# Minibinder mutations against an alphaproteobacterial acyl carrier protein

The site on this acyl carrier protein from Alphaproteobacteria posed a mixed chemical problem: its largely helical surface combined hydrophobic side chains with polar and charged ones. A binder had to cover the oily groups without leaving their polar neighbors buried and unpaired.

Target sequence: MNSALLNVILTAIRNALSEVTERPVAALSLDMKLDRDFDLDSFMFVQFLLSLEDKVENLRFDPLALGEADFNVIGNLATYISSQALAKAP

Starting minibinder, 94 residues: SRRRRIEAKAAELRRLVLELPGGRSPAVQEILERQIEVIQTRATEALAERLMDKLVSDYARAVENKDEVSPRYVELMAYHLLAEVEKEVERAAQ

Predicted structure:
């Protein structure tokens, strides 16, 4: 994943986290965990995913992917979002 | 009994969702009822009780915050909670 695309994705993640937690969110690292580092519970996690769908054009989480990938880890989430952006033709 | 407690929690969950903006929509109600049925038919009673507890707790918080619900929200919540419980069961077995 190139650096520019990663920065765009992490910015969307920061903005969605800030919206759901109602707090400013500093720079993210890929090894951060949503439940441990941002205190997201299940409700906030789903609100966060919906916020991301609103912020990233054409992003739609596959419900089955929630069981297969550990989206609690920010790096895994960024990878999934990247795959969705690349799969959408230019 | 546990079965009776699970049914009571399902009734509470239905009440909570009806209090939320968007909760009365037919699409939300249809997905919610399907979720309740899946939990009650595919989960052990112990798992079903834990899932219902988490749902009731989470939707009670949503009511306090006046959060809006949608069919998409209910769908994603159901899959997320199931995935969380499956991870918990796997961790306990190790």
């Amino acid at each position: 994943m190139n650096s520019a695309l990663l920065n765009v994705i992490l910015t969307a993640i920061r903005n969605a986290l800030s919206e759901v937690t109602e707090r400013p969110v500093a720079a993210l690292s890929l090894d951060m965990k949503l439940d441990r580092d941002f205190d997201l519970d299940s409700f906030m996690f789903v609100q966060f995913l919906l916020s991301l769908e609103d912020k990233v054009e054409n992003l739609r989480f596959d419900p089955l992917a929630l069981g297969e990938a550990d989206f609690n880890v920010i790096g895994n989430l960024a990878t999934y979002i990247s795959s969705q952006a690349l799969a959408k033709a230019p | 009994s546990r079965r009776r407690r699970i049914e009571a929690k399902a009734a509470e969950l239905r009440r909570l969702v009806l209090e939320l903006p968007g909760g009365r929509s037919p699409a939300v109600q249809e997905i919610l009822e399907r979720q309740i049925e899946v939990i009650q038919t595919r989960a052990t009673e112990a798992l079903a009780e834990r899932l219902m507890d988490k749902l009731v707790s989470d939707y009670a918080r949503a009511v306090e915050n006046k959060d809006e619900v949608s069919p998409r929200y209910v769908e994603l919540m159901a899959y997320h909670l199931l995935a969380e419980v499956e991870k918990e069961v796997e961790r306990a077995a190790q």

All structures and outcomes described here were predicted by a model, and none came from an experiment.

The starting binder met the target with helices 3 and 4. Helix 3 lay against target Asp41 and Phe43, while helix 4 made contacts ranging from target Ser42 to Asp70. Every mutation was made in the binder, and each design was compared with its parent, the best design up to that point.

Design 1. Y73V/E75M/L76Y/Y79I altered helix 4, where Tyr73 had touched target Phe43, Val46, Gln47 and Leu50. Binder Leu76 had met target Leu50, and binder Glu75 and Tyr79 had shared target Pro63. Predicted binding was essentially unchanged, and the parent stayed. The new Tyr76 reached target Val46, Pro63 and Leu66 and hydrogen-bonded to the Phe61 backbone, but binder Arg72 lost its own bond to that backbone, and the small Val73 kept only target Val46. Gains and losses may have cancelled.

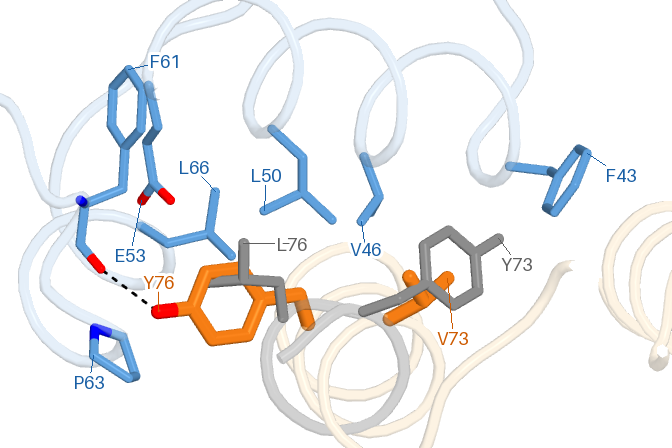
L76Y and Y73V near target Val46, Leu50 and Phe61, with old side chains gray, new ones orange and target residues blue. Only one of the repeated predictions is pictured each time, with dashes for its possible hydrogen bonds; the discussion ignores those that don't recur across predictions.

Design 2. R61N/H80W/L81E/A83F replaced Arg61, which had formed a salt bridge with target Asp41, and His80, which had hydrogen-bonded to target Ser42 and rested against Phe45 and Val46. Binder Leu81 and Ala83 had only grazed the target. Predicted binding was reduced, so the mutations were dropped. The complex could not be modelled reliably; the lost charge pair or crowding by the larger rings may have contributed.

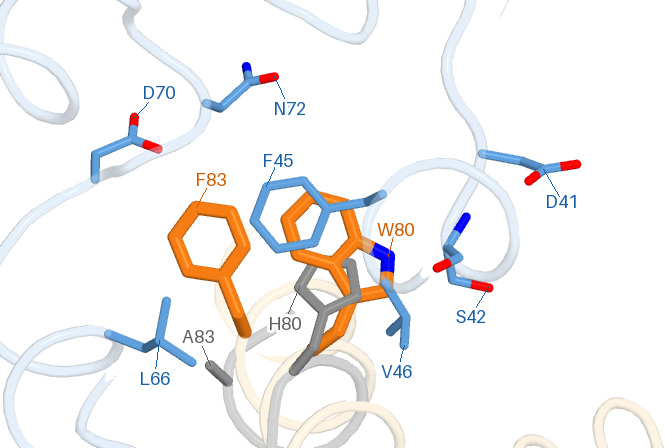
H80W and A83F near target Ser42, Phe45, Val46 and Leu66.

Design 3. H80N changed only the helix 4 histidine beside target Ser42, Phe45 and Val46. Predicted binding was greatly improved, and this design became the parent. Asn80 kept all those partners, including the hydrogen bond to Ser42. Elsewhere, binder Tyr73 traded its packing on target Phe43 and Val46 for a hydrogen bond to Gln47, and binder Leu76 and Ala83 reached target Leu49 and Leu66, respectively. The smaller amide probably satisfied the serine while letting the helix settle more comfortably.

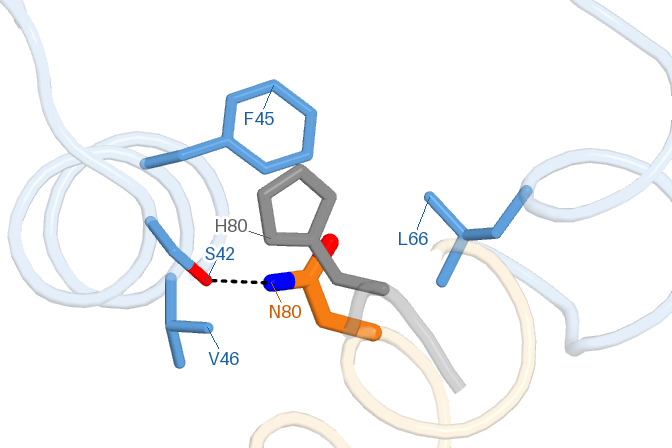
H80N beside target Ser42, Phe45, Val46 and Leu66.

Design 4. A62L/R72V/Y79Q/E86A included Arg72 in helix 4, which had formed a salt bridge with target Glu53, hydrogen-bonded to the Phe61 backbone and lain against Arg60. Binder Ala62 had touched target Phe43, binder Tyr79 had met target Pro63, and binder Glu86 had brushed target Gly67. The result was sharply reduced predicted binding, and the parent was kept. Leu62 and Gln79 retained their predecessors' partners, but Val72 only skimmed target Leu50, and binder Asn80 lost its hydrogen bond. Valine's inability to make the arginine's polar contacts was a plausible cause, though not an isolated one.

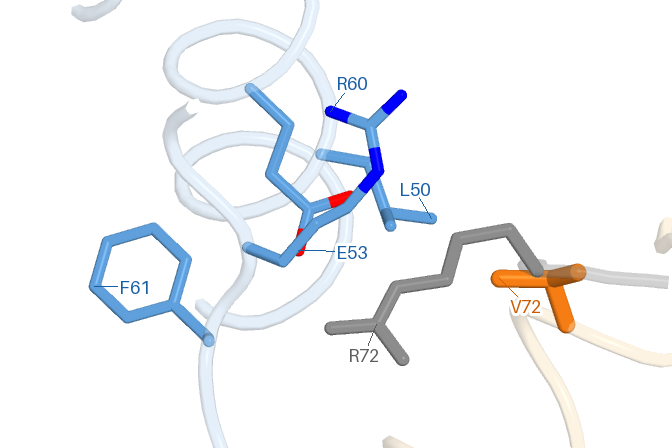
R72V near target Leu50, Glu53, Arg60 and Phe61.

Design 5. R61Q put a neutral amide in place of the helix 3 arginine that had paired with target Asp41 and leaned on Phe43. Predicted binding was greatly reduced, and Arg61 stayed. No dependable bound arrangement emerged. Glutamine can donate hydrogen bonds but is shorter and uncharged, which suggested that the salt bridge helped hold this edge of the interface.

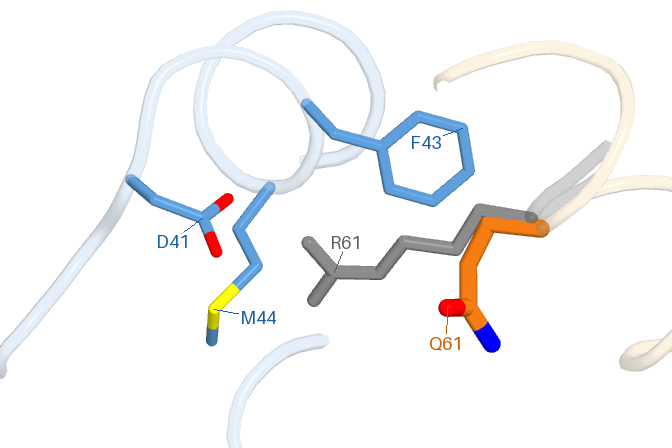
R61Q, laid onto the parent's pose, near target Asp41, Phe43 and Met44.

Design 6. D58H/R61H/R72Q/E75S exchanged the arginines paired with target Asp41 and Glu53, along with binder Asp58, which had touched target Phe43, and binder Glu75, which by then had no steady partner. With predicted binding strongly reduced, the set was discarded. The model could not place the binder with confidence. Removing both salt bridges was a likely reason, consistent with design 5.

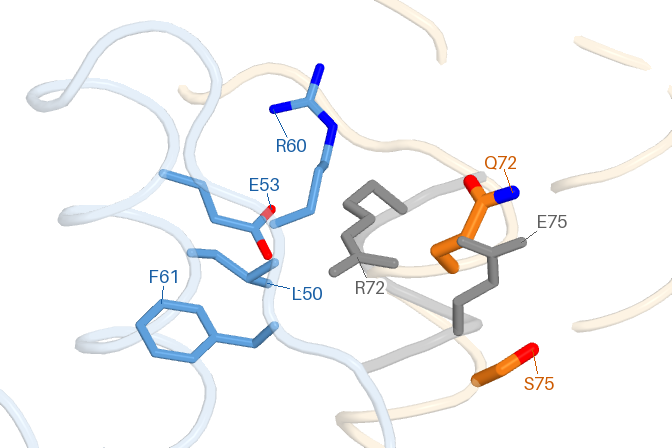
R72Q and E75S near target Leu50, Glu53, Arg60 and Phe61.

Design 7. Y73F removed the hydroxyl from Tyr73, which had hydrogen-bonded to target Gln47 and packed against Gln47 and Leu50. This greatly reduced predicted binding, and the parent stood. Phe73 lay against target Phe43, Val46 and Leu50, while binder Asn80 lost its bond to target Ser42 and binder Arg61 came off target Phe43. In this parent, the hydroxyl may have helped position the helix.

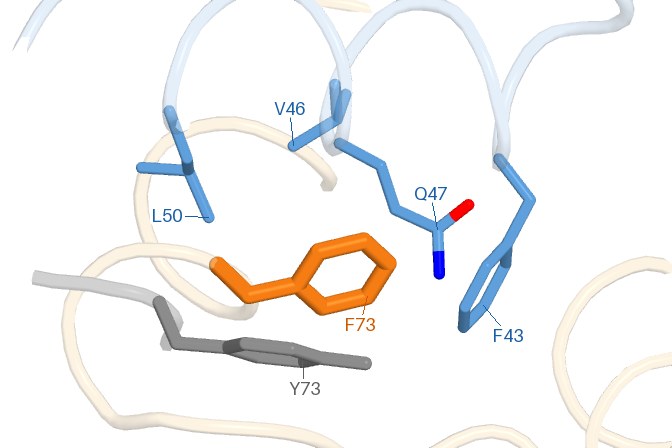
Y73F among target Phe43, Val46, Gln47 and Leu50.

Design 8. Y79H placed a smaller, more polar ring where Tyr79 of helix 4 had rested on target Pro63. Predicted binding was much reduced, and the mutation was set aside. Aromatic rings often stack well on proline, so this parent may have relied on the tyrosine's broader face, but there was no trustworthy model of the complex to confirm it.

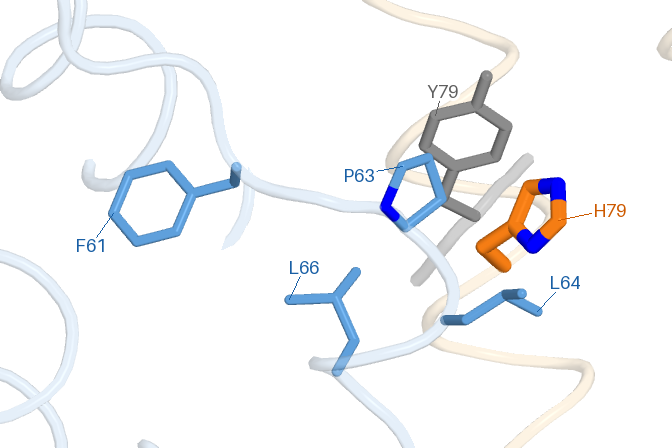
Y79H near target Phe61, Pro63, Leu64 and Leu66.

Design 9. Y73M/L76N/K87E replaced the tyrosine bonded to target Gln47, the leucine against target Leu49 and Leu50, and a lysine that had lightly touched target Leu66, Gly67 and Ala69. Predicted binding was reduced by a wide margin, leaving the parent in place. The binder's position was too uncertain to assign contacts. A polar asparagine facing leucines, or a new negative charge near target Asp70, could have added to the loss of the ring.

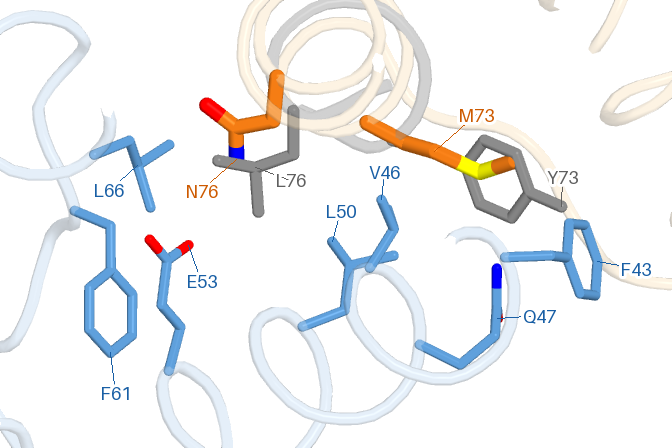
L76N and Y73M, laid onto the parent's pose, near target Val46, Gln47 and Leu50.

Design 10. D58E/A62L/P71E/Y73F changed two helix 3 residues that had touched target Phe43, a proline with no steady contact, and the tyrosine bonded to target Gln47. Together they improved predicted binding, and all four were carried forward. Binder Leu62, Asn65, Val69 and Phe73 now gathered around target Phe43, with Phe73 also covering target Val46, Gln47 and Leu50. Binder Glu58 and Glu71 made little or no contact, and Asn80 lost its hydrogen bond. Fuller burial of Phe43 may explain why Y73F was tolerated here, unlike in design 7, but no single mutation could be credited.

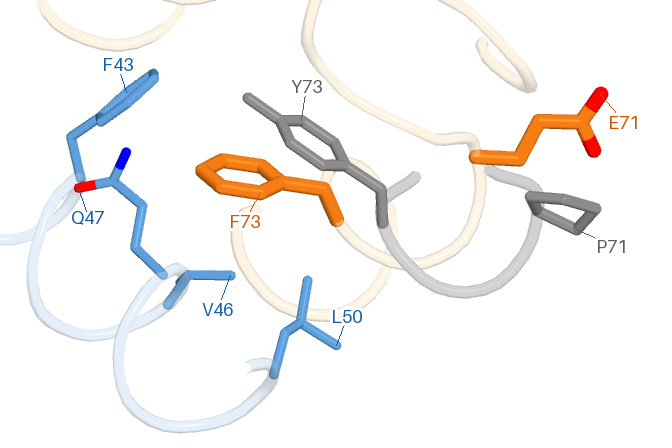
Y73F and P71E with target Phe43, Val46, Gln47 and Leu50.

Design 11. E58R/F73Y/E75Q returned the hydroxyl to the ring spanning target Phe43, Val46, Gln47 and Leu50, and replaced glutamates that had grazed target Ser42 and Pro63. Predicted binding was reduced, and none was kept. Tyr73 hydrogen-bonded to the backbone of target Phe43, and binder Arg58 packed against that residue, but binder Asn65, Val69 and ring 73 no longer did. The enclosure around Phe43 had probably loosened.

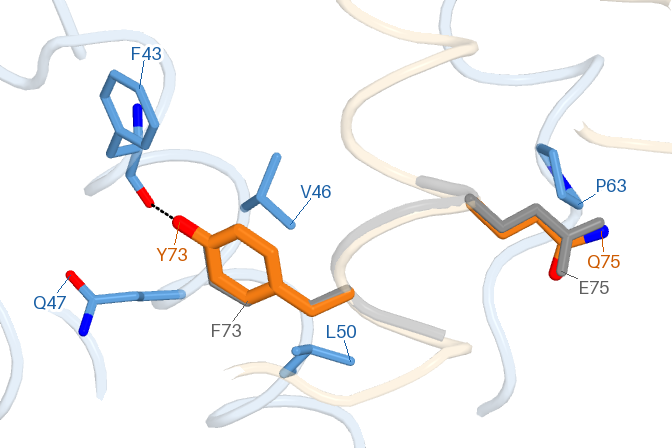
F73Y and E75Q near target Phe43, Gln47, Leu50 and Pro63.

Design 12. L62Y enlarged the helix 3 leucine that had sat against target Phe43. Predicted binding was heavily reduced, so Leu62 remained. Tyr62 still touched Phe43, and binder Leu76 gained target Leu66, so the contacts did not explain the result. The tyrosine may have been too bulky or polar for the space.

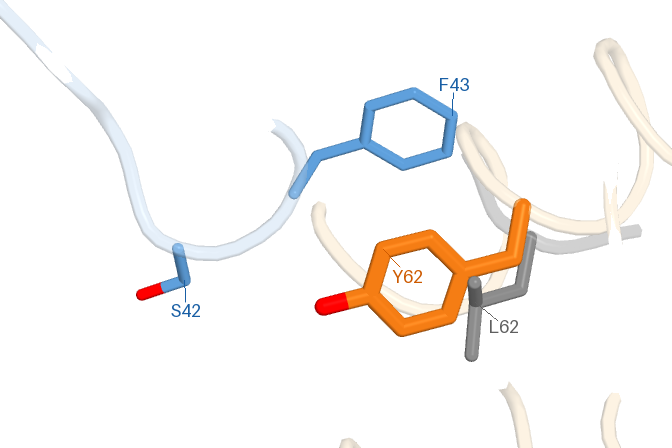
L62Y beside target Ser42 and Phe43.

Design 13. L62V/F73I/N80L/E84G altered two residues covering target Phe43, the asparagine on target Phe45, and the glutamate hydrogen-bonded to target Ser42. The combination left predicted binding greatly reduced and was not retained. Val62 still met target Phe43, and Leu80 touched target Ser42 and Phe45, but Ile73 kept only target Val46 and Leu50, and Gly84 had no lasting contact. Thinner cover of Phe43, a lost partner for Ser42 and glycine's tendency to destabilize helices were all possible causes.

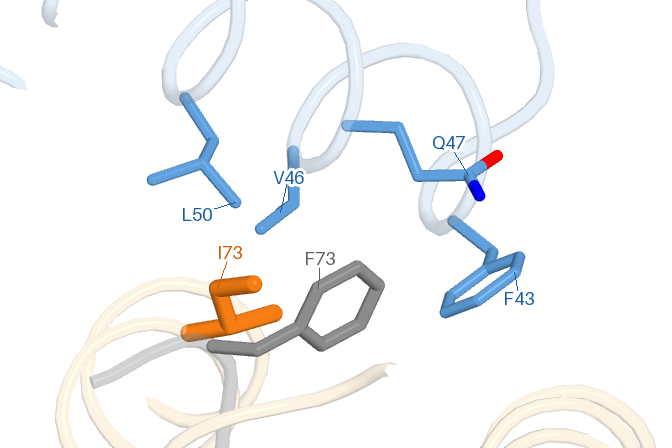
F73I among target Phe43, Val46, Gln47 and Leu50.

Design 14. I31P/E68L/Y79H changed residues in helices 2 and 3 that had no regular target contact, plus the tyrosine on target Pro63 and Leu64. Predicted binding was improved, making this the new parent. His79 kept target Pro63, the new Pro31 and Leu68 stayed off the interface, and binder Lys87 gained a salt bridge with target Asp70. That pair may have helped, but the contacts did not explain why Y79H fared so differently from design 8.

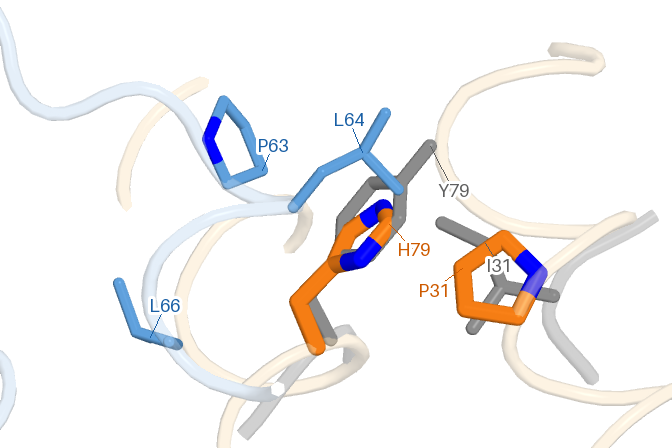
Y79H and I31P with target Pro63, Leu64 and Leu66.

Design 15. E58D/F73L/N80Q/K87L replaced the glutamate grazing target Ser42, the ring between target Phe43 and Leu50, the asparagine on target Phe45 and the lysine paired with target Asp70. Predicted binding came out about unchanged, and the parent was retained. Leu73 held target Phe43, Val46 and Leu50, and Gln80 reached target Phe45 and Val46, while the new Asp58 and Leu87 had no steady partners. The Asp70 salt bridge was apparently dispensable, or its loss was offset.

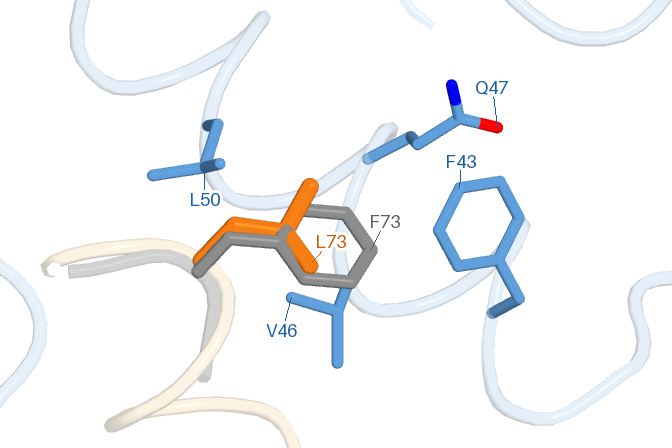
F73L among target Phe43, Val46, Gln47 and Leu50.

Design 16. R72A shortened the arginine that had paired with target Glu53, bonded to the Phe61 backbone and lain alongside Arg60. Predicted binding was greatly reduced, and Arg72 was kept. The model found no convincing placement for the binder. This single mutation suggested that the arginine's contacts outweighed any repulsion from target Arg60, in agreement with designs 4 and 6.

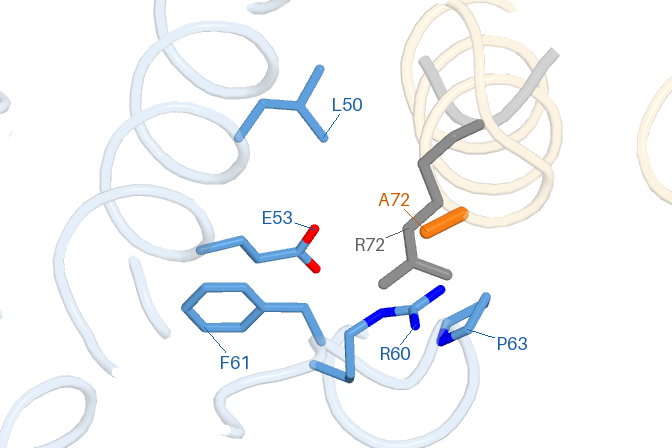
R72A near target Glu53, Arg60, Phe61 and Pro63.

The best design overall was design 14, which carried I31P/D58E/A62L/E68L/P71E/Y73F/Y79H/H80N. Its interface was modelled with confidence, and its predicted binding was greatly improved over the start.

Final sequence: SRRRRIEAKAAELRRLVLELPGGRSPAVQEPLERQIEVIQTRATEALAERLMDKLVSEYARLVENKDLVSERFVELMAHNLLAEVEKEVERAAQ

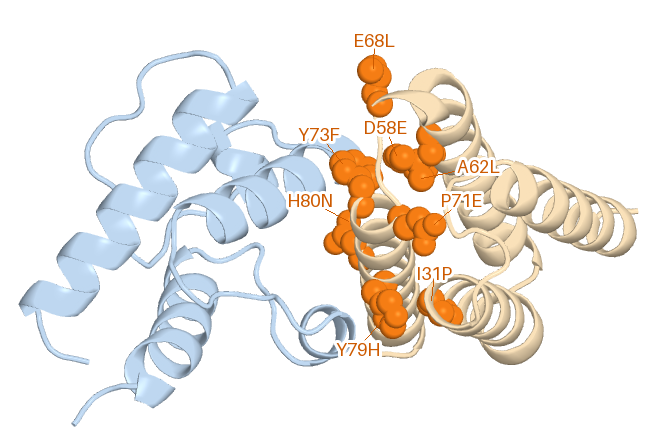
The whole final complex, with the target pale blue, the binder pale orange and side chains that differ from the start as orange spheres.

The predictions favored a hydrophobic center flanked by two binder arginines: Arg61 paired with target Asp41, and Arg72 with target Glu53 and the Phe61 backbone. Between them, binder Leu62, Asn65, Val69, Phe73 and Met77 surrounded target Phe43, while binder Leu76 covered target Val46, Leu50 and Pro63. Position 73 suited tyrosine in an earlier parent, but phenylalanine, and perhaps leucine, once Phe43 was more enclosed. Position 80 favored a compact amide against target Phe45, with binder Glu84 nearby to bond to target Ser42. Tyrosine or histidine at 79 could cover target Pro63, depending on the rest of the sequence. The predictions argued against removing either arginine or putting tyrosine at 62 and, less certainly because those mutations came in groups, against large hydrophobic residues at 80, asparagine at 76 and glycine at 84.